User: The target is isomaltosyltransferase (ctsY) from Sporosarcina globispora, possibly a single domain: VEYEAEFGVQSGVSTNTNHAGYTGTGFVDGFETLGDNVAFDVSVKAAGTYTMKVRYSSGAGNGSRAIYVNNTKVTDLALPQTTSWDTWGTATFSVSLSTGLNTVKVSYDGTSSLGINFDNIAIV

The starting antibody Fv, numbered sequentially along each chain, is: VH: QVQLQESGPGLVKPSETLSLTCTVSGFSITSYYVHWVRQAPGKGLEWLGVIWTSGRTDYNTPFTSRLTISVDTSKNQFSLKLSSVTAADTAVYYCAREWYGYSYGPFDYWGQGTLVTVSS VL: EIVLTQSPDFQSVTPKEKVTITCRASQSIGSDLHWYQQKPDQSPKLLIKRASQSISGIPSRFSGSGSGTDFTLTINSLEAEDAATYYCHQSYKWPLTFGQGTKLEIK

Folding the sequences together gives this model.
Amino acid sequence: VEYEAEFGVQSGVSTNTNHAGYTGTGFVDGFETLGDNVAFDVSVKAAGTYTMKVRYSSGAGNGSRAIYVNNTKVTDLALPQTTSWDTWGTATFSVSLSTGLNTVKVSYDGTSSLGINFDNIAIV
Amino acid sequence: QVQLQESGPGLVKPSETLSLTCTVSGFSITSYYVHWVRQAPGKGLEWLGVIWTSGRTDYNTPFTSRLTISVDTSKNQFSLKLSSVTAADTAVYYCAREWYGYSYGPFDYWGQGTLVTVSS
Amino acid sequence: EIVLTQSPDFQSVTPKEKVTITCRASQSIGSDLHWYQQKPDQSPKLLIKRASQSISGIPSRFSGSGSGTDFTLTINSLEAEDAATYYCHQSYKWPLTFGQGTKLEIK
Repeated sequence: VEYEAEFGVQSGVSTNTNHAGYTGTGFVDGFETLGDNVAFDVSVKAAGTYTMKVRYSSGAGNGSRAIYVNNTKVTDLALPQTTSWDTWGTATFSVSLSTGLNTVKVSYDGTSSLGINFDNIAIV
Repeated sequence: QVQLQESGPGLVKPSETLSLTCTVSGFSITSYYVHWVRQAPGKGLEWLGVIWTSGRTDYNTPFTSRLTISVDTSKNQFSLKLSSVTAADTAVYYCAREWYGYSYGPFDYWGQGTLVTVSS
Repeated sequence: EIVLTQSPDFQSVTPKEKVTITCRASQSIGSDLHWYQQKPDQSPKLLIKRASQSISGIPSRFSGSGSGTDFTLTINSLEAEDAATYYCHQSYKWPLTFGQGTKLEIK
């Protein structure tokens, strides 16, 4: 299941369409300030370890974003430079999810770097 | 405090290379993108290009064959070189910092500008 | 290339009046339209970003509105110090472009 960034709960960020190749109706940019994030309600039938992926563009250089699950940081996700802002990459991470509803956030925090364009997140 | 300051020769002969430096302070040059913009006397603003933190550049179409933007991180300096200049290249040249978190975005800090005149 | 057309090119205005300046884009640019003020012999200064978002340190009499192709900068209760040339700027699509400018003078 894919979760489009522009339909997540946005805090401090915004939806934009100024680069080609996004899925859905746009992507999220504007990670300007610590704590800016997009949050998703992710529901699973069984507790366990899941692989998730982020589709992104990072045309200025190697970037990163923090991943939070239920308000606990689980990783600093590397987002390697893409060849342009119209080129999209995929970064994967492992996460433990509880049965039922989990809040997953893609966040700009104190270990995060650069502007990135965030397109979607999915369970693989 | 954020500062950008352009410098270079004010007079350049036709067919030669215009060479300018933008010295910056008050922000990390590995986190922000610097653009060059020019303004011919009595005219509007014209975007020239940007250098991304990786060193990759994007240039406005008319300048792709003549423009080079570069950075020297040890000196906190960005450079602009424009080859084969003509009188049409006479302008005030600005460097400007892009607002953090966007690609492309607005420019939050500008240098004071430096006038370059192309004349025999 | 996206053309930004400002209106009017020039306006002579009286202090304390409300002033509006428009910027029309040749195609939709979402909200990626920014406004700058440039006083004589000075560099541009960012007033409004992303159509309507305020900038710290800019007087509240400046506001922006619009999306898509039609954008407006409003100066509520003009002050003498607002005499300047105003430019719109789009960051939606390479190459970045500016409007031709609107010059405001005080009567």

Expert: Every structure and outcome here is a computed prediction, with no experiment to confirm it.

User: Is the variant with heavy S to E at position 54, light D to N at position 32 and light L to I at position 33 predicted to bind more strongly?

Expert: No, it is predicted to bind more weakly. Heavy E54 keeps serine's hydrogen bond to target Q81 but loses those to the target A60 backbone. Light N32 still bonds to target N16 and adds packing against N18, while light 33 makes no lasting contact. The lost backbone bonds are a plausible cause.

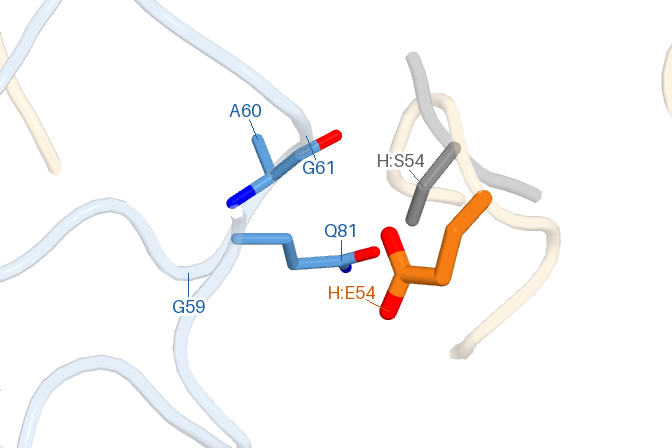
Heavy S to E at position 54, with the old side chain gray, the new one orange and target G59, A60, G61 and Q81 blue. Each close-up shows one of several predicted models, with close polar atoms joined by dashes; only those that persist from model to model count as bonds in the text.

User: Tighter or looser after light D to Q at position 32 and Y to Q at position 92?

Expert: Looser, the prediction says. The glutamines preserve contact with target N16, T17 and N18, but tyrosine's packing against T17 disappears. The heavy chain gains contacts around target L114 while losing hydrogen bonds to G59 and A60, so the cost may be spread out.

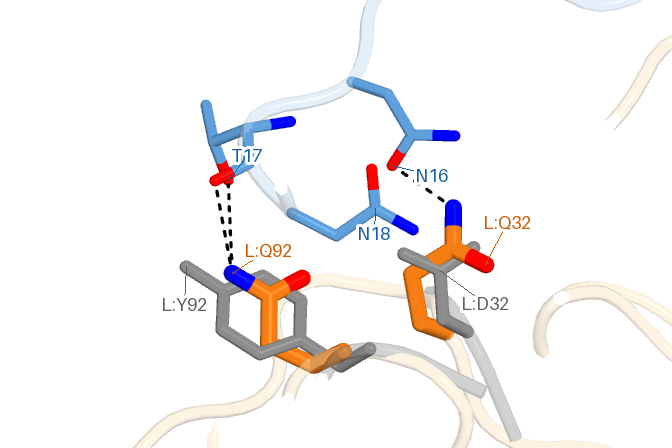
Light Y to Q at position 92 and D to Q at position 32, with target N16, T17 and N18.

User: State how heavy Y to L at position 100, light R to S at position 50 and light Y to D at position 92 alter the interaction.

Expert: The predicted interaction is greatly diminished, and the starting design remains the incumbent. Originally, heavy Y100 lies against target E32, Y108 and L114, light R50 bonds to target S14, and light Y92 covers target T17 and N18. The variant cannot be placed reliably, so its contacts are unknown. Removing so much aromatic surface and hydrogen bonding together probably hurts.

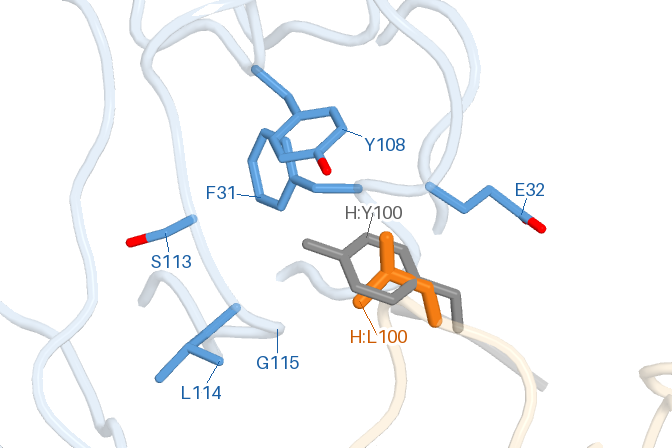
Heavy Y to L at position 100, with target E32, Y108 and L114.

User: What's the verdict on heavy S to H at position 31 and S to A at position 103, with light D to N at position 32 and L to I at position 33?

Expert: Favorable: stronger predicted binding, making this the incumbent. Heavy 31 only grazes target L114 either way. Heavy A103 stays against target W85 but gives up serine's side-chain bonds to H19 and N117. Light N32 again adds packing against target N18, which may help. The same light mutations appear in the first variant, casting further suspicion on heavy E54.

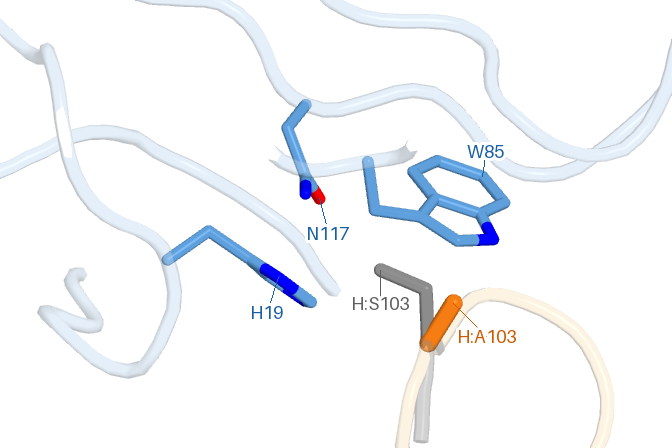
Heavy S to A at position 103, with target H19, W85 and N117.

User: How does binding shift, if at all, with heavy H to S at position 31 and A to S at position 103, plus light I to L at position 33, K to N at position 93 and W to R at position 94?

Expert: It shifts upward in the prediction. Restored heavy S103 regains hydrogen bonds to target N18 and H19, a possible explanation, since light 33, 93 and 94 have no stable contact before or after. This new incumbent differs from the start only by light N32, N93 and R94.

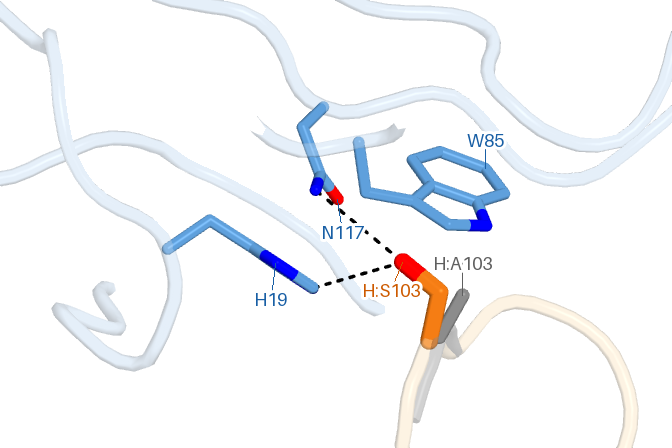
Heavy A to S at position 103, with target H19, W85 and N117.

User: Is binding predicted to strengthen with heavy V to M at position 34 and light N to S at position 93?

Expert: No, predicted binding is probably weaker. Neither position engages the target with either residue, and heavy W99 actually gains packing against target E32, so the contacts don't explain it.

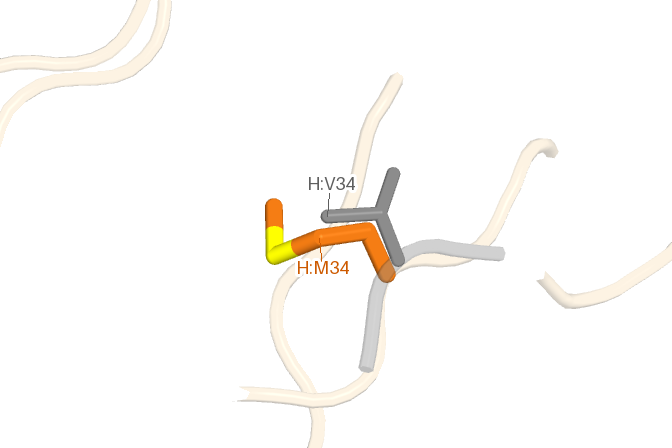
Heavy V to M at position 34, with no target residue near enough to draw.

User: Tighter or looser after heavy E to Q at position 98, light N to H at position 32 and light N to S at position 93?

Expert: Neither, really, as modelled, so the incumbent stays. Light H32 keeps the hydrogen bond to target N16 but drops the packing against N18, suggesting that other polar side chains can serve here. The other mutated positions make no lasting contact.

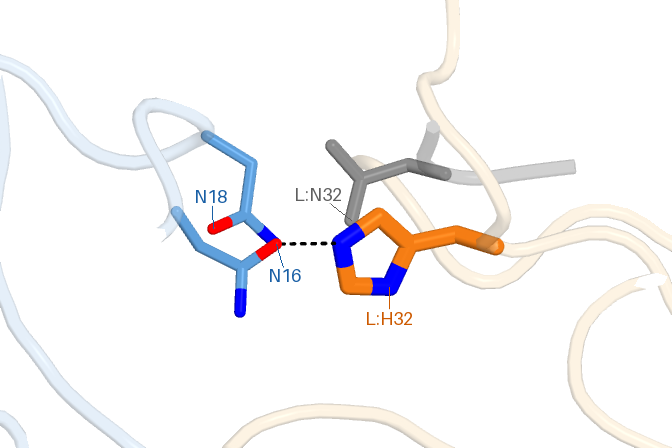
Light N to H at position 32, with target N16 and N18.

User: State the effect of heavy E to Q at position 98 and S to A at position 103, with light N to S at position 93.

Expert: The computed interaction is diminished. Heavy A103 rests against target H19 and W85 without serine's hydrogen bonds. The other mutations are shared with the preceding neutral variant, which points toward alanine. Yet alanine also appears in an earlier improvement, where its backbone still bonds to H19, so its cost seems to depend on context.

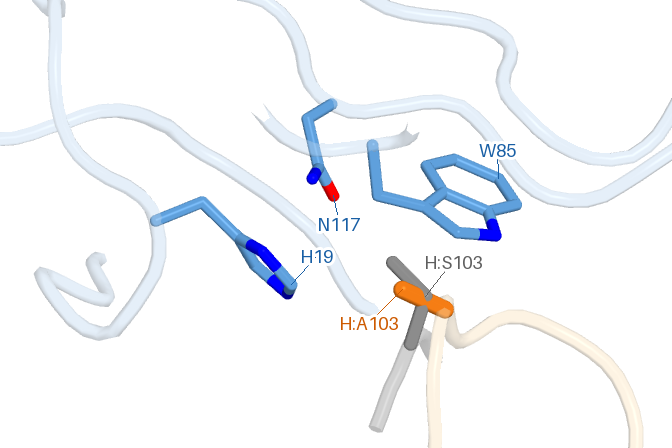
Heavy S to A at position 103, with target H19, W85 and N117.

User: What's the verdict on light N to R at position 93?

Expert: Mildly favorable: slightly stronger predicted binding, and R93 joins the incumbent. Where asparagine has no stable contact, arginine bonds to the target N18 backbone and lies against N18 and H19. This lone mutation earns the credit, probably because its longer side chain reaches that loop.

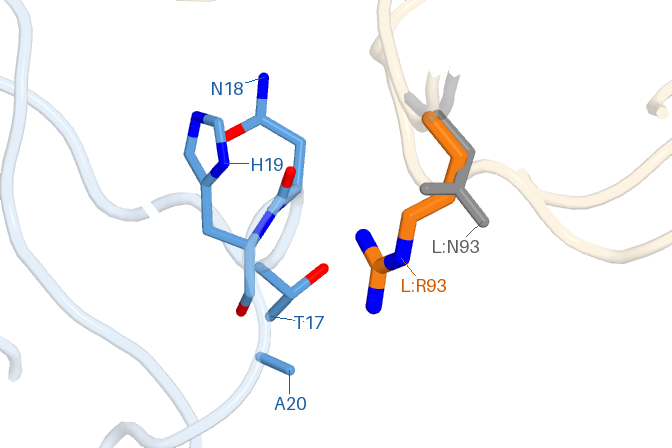
Light N to R at position 93, with target T17, N18, H19 and A20.

User: Can you tell me how binding shifts, if at all, with light N to D at position 32?

Expert: Predicted binding hardly shifts, so N32 stays. Aspartate keeps the bond to target N16 and loses the packing against N18. Heavy S103 gains bonds to target N18 and H19 as heavy Y104 loses them, perhaps an even trade.

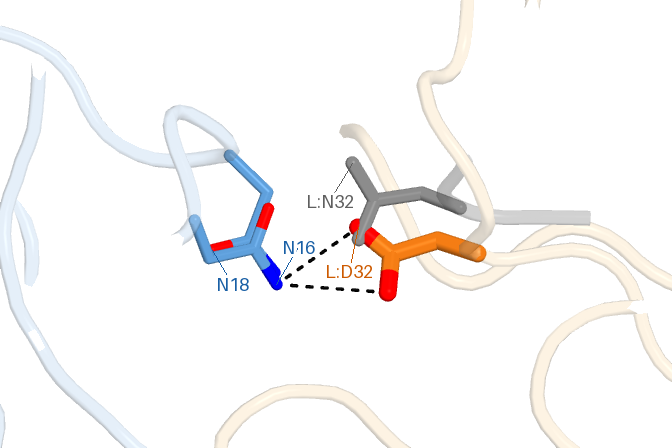
Light N to D at position 32, with target N16 and N18.

User: Is stronger binding predicted for heavy V to M at position 34 and E to Q at position 98, with light R to S at position 93?

Expert: No, it is predicted to be comparable, and the incumbent stands. Light S93 loses arginine's hold on target N18 and H19. Neither heavy mutation makes lasting contact, but heavy Y33 and T53 gain packing against target W85 and L114 respectively, which may compensate.

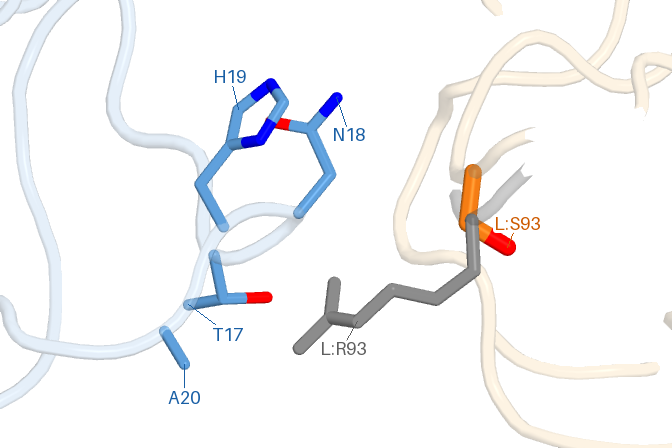
Light R to S at position 93, with target T17, N18, H19 and A20.

User: Tighter or looser after light N to D at position 32 and R to K at position 93?

Expert: Looser, by prediction. Light D32 behaves as it does alone, while K93 fails to keep arginine's contacts with target N18 and H19. Since D32 alone is neutral, lysine is the likely cost here. Positive charge by itself apparently cannot replace arginine's broad hydrogen-bonding tip.

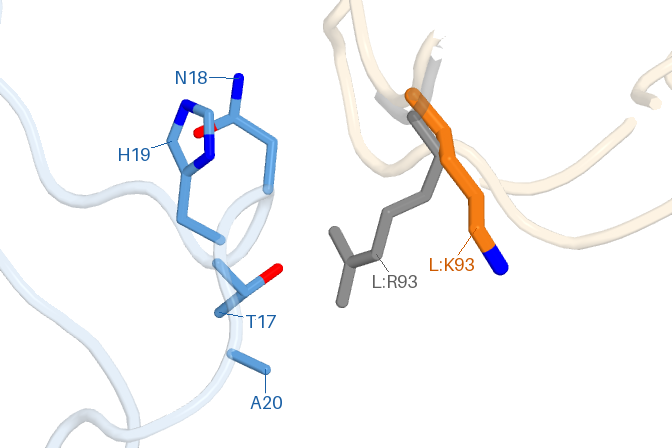
Light R to K at position 93, with target T17, N18, H19 and A20.

User: State how heavy E to Q at position 98 and light N to E at position 32 alter the interaction.

Expert: The modelled interaction is enhanced, and both mutations enter the incumbent. Light E32 keeps the bond to target N16 but loses the N18 packing and sits near the like-charged target D29. Heavy 98 has no stable contact either way. These contacts don't explain the gain, though the surroundings rearrange: light Y92 adds a backbone bond to target N18, and heavy S103 settles against target H19.

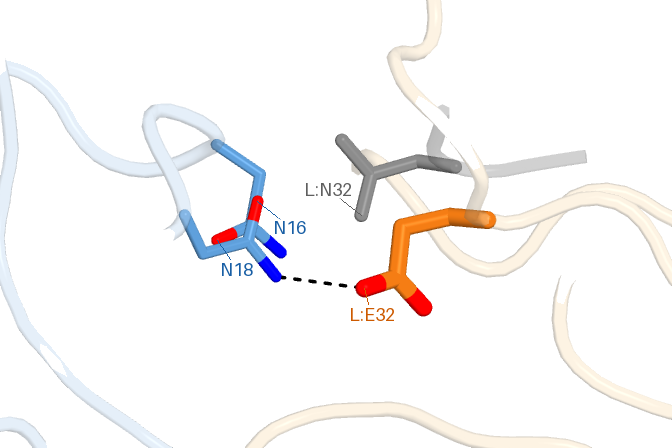
Light N to E at position 32, with target N16 and N18.

User: What's the verdict on heavy Q to H at position 98, light E to N at position 32 and light R to S at position 93?

Expert: Unfavorable: weaker predicted binding. Light N32 recovers packing against target N18, while light Y92 loses its backbone bond there. Light R93 only brushes target T17 and N18 in the incumbent, and neither light S93 nor heavy H98 holds a contact. No single mutation can be blamed.

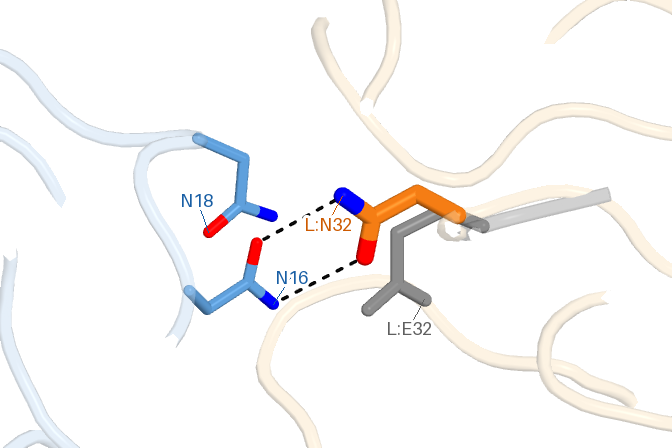
Light E to N at position 32, with target N16 and N18.

User: How does binding shift, if at all, with heavy S to T at position 54 and R to Q at position 56, plus light E to D at position 32?

Expert: It is predicted to shift downward. Heavy T54 keeps target Q81 but loses the A60 backbone bonds, as glutamate does, suggesting that larger side chains fit poorly here. Heavy Q56 trades target G59 and S84 for Q81 and T83, and light D32 still bonds to target N16. Any of these mutations could contribute.

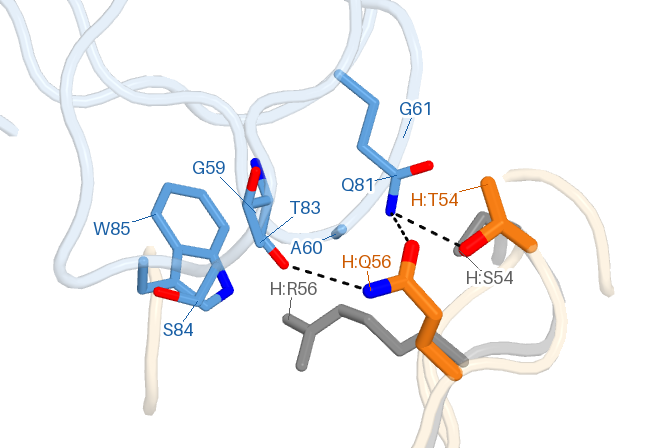
Heavy S to T at position 54 and R to Q at position 56, with target G59, A60, Q81, T83 and S84.

User: Which design is best overall, and what does this target want?

Expert: The best carries heavy Q98 and light E32, R93 and R94, and is predicted to bind far better than the start: VH: QVQLQESGPGLVKPSETLSLTCTVSGFSITSYYVHWVRQAPGKGLEWLGVIWTSGRTDYNTPFTSRLTISVDTSKNQFSLKLSSVTAADTAVYYCARQWYGYSYGPFDYWGQGTLVTVSS VL: EIVLTQSPDFQSVTPKEKVTITCRASQSIGSELHWYQQKPDQSPKLLIKRASQSISGIPSRFSGSGSGTDFTLTINSLEAEDAATYYCHQSYRRPLTFGQGTKLEIK

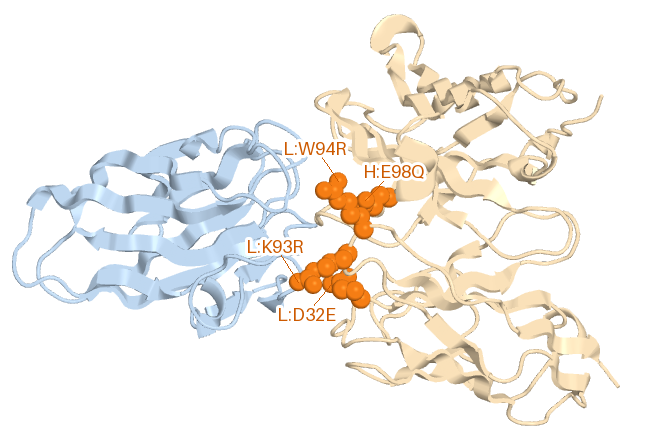
The final complex, with the target pale blue, the binder pale orange and side chains that differ from the start as orange spheres.

The predictions favor keeping the aromatic heavy CDR-H3: W99, Y100 and Y102 around target E32, Y100 also against Y108 and L114, and G101 bonding to the target G30 backbone. At heavy 103 they lean toward serine, which can both bond to target H19 and nestle against W85. Around target G59 and A60, they favor retaining heavy Y33, W52, T53, R56 and the small S54.

On the light chain, they favor R50 at target S14, tyrosine at 92 over target T17 and N18, and a polar partner for target N16 at 32, with glutamate doing best alongside heavy Q98. Arginine at light 93 offers a slight, context-dependent benefit. They discourage lysine in its place, enlarging heavy 54, and stripping the rings from heavy 100 or light 92, although these warnings all come from combined mutations.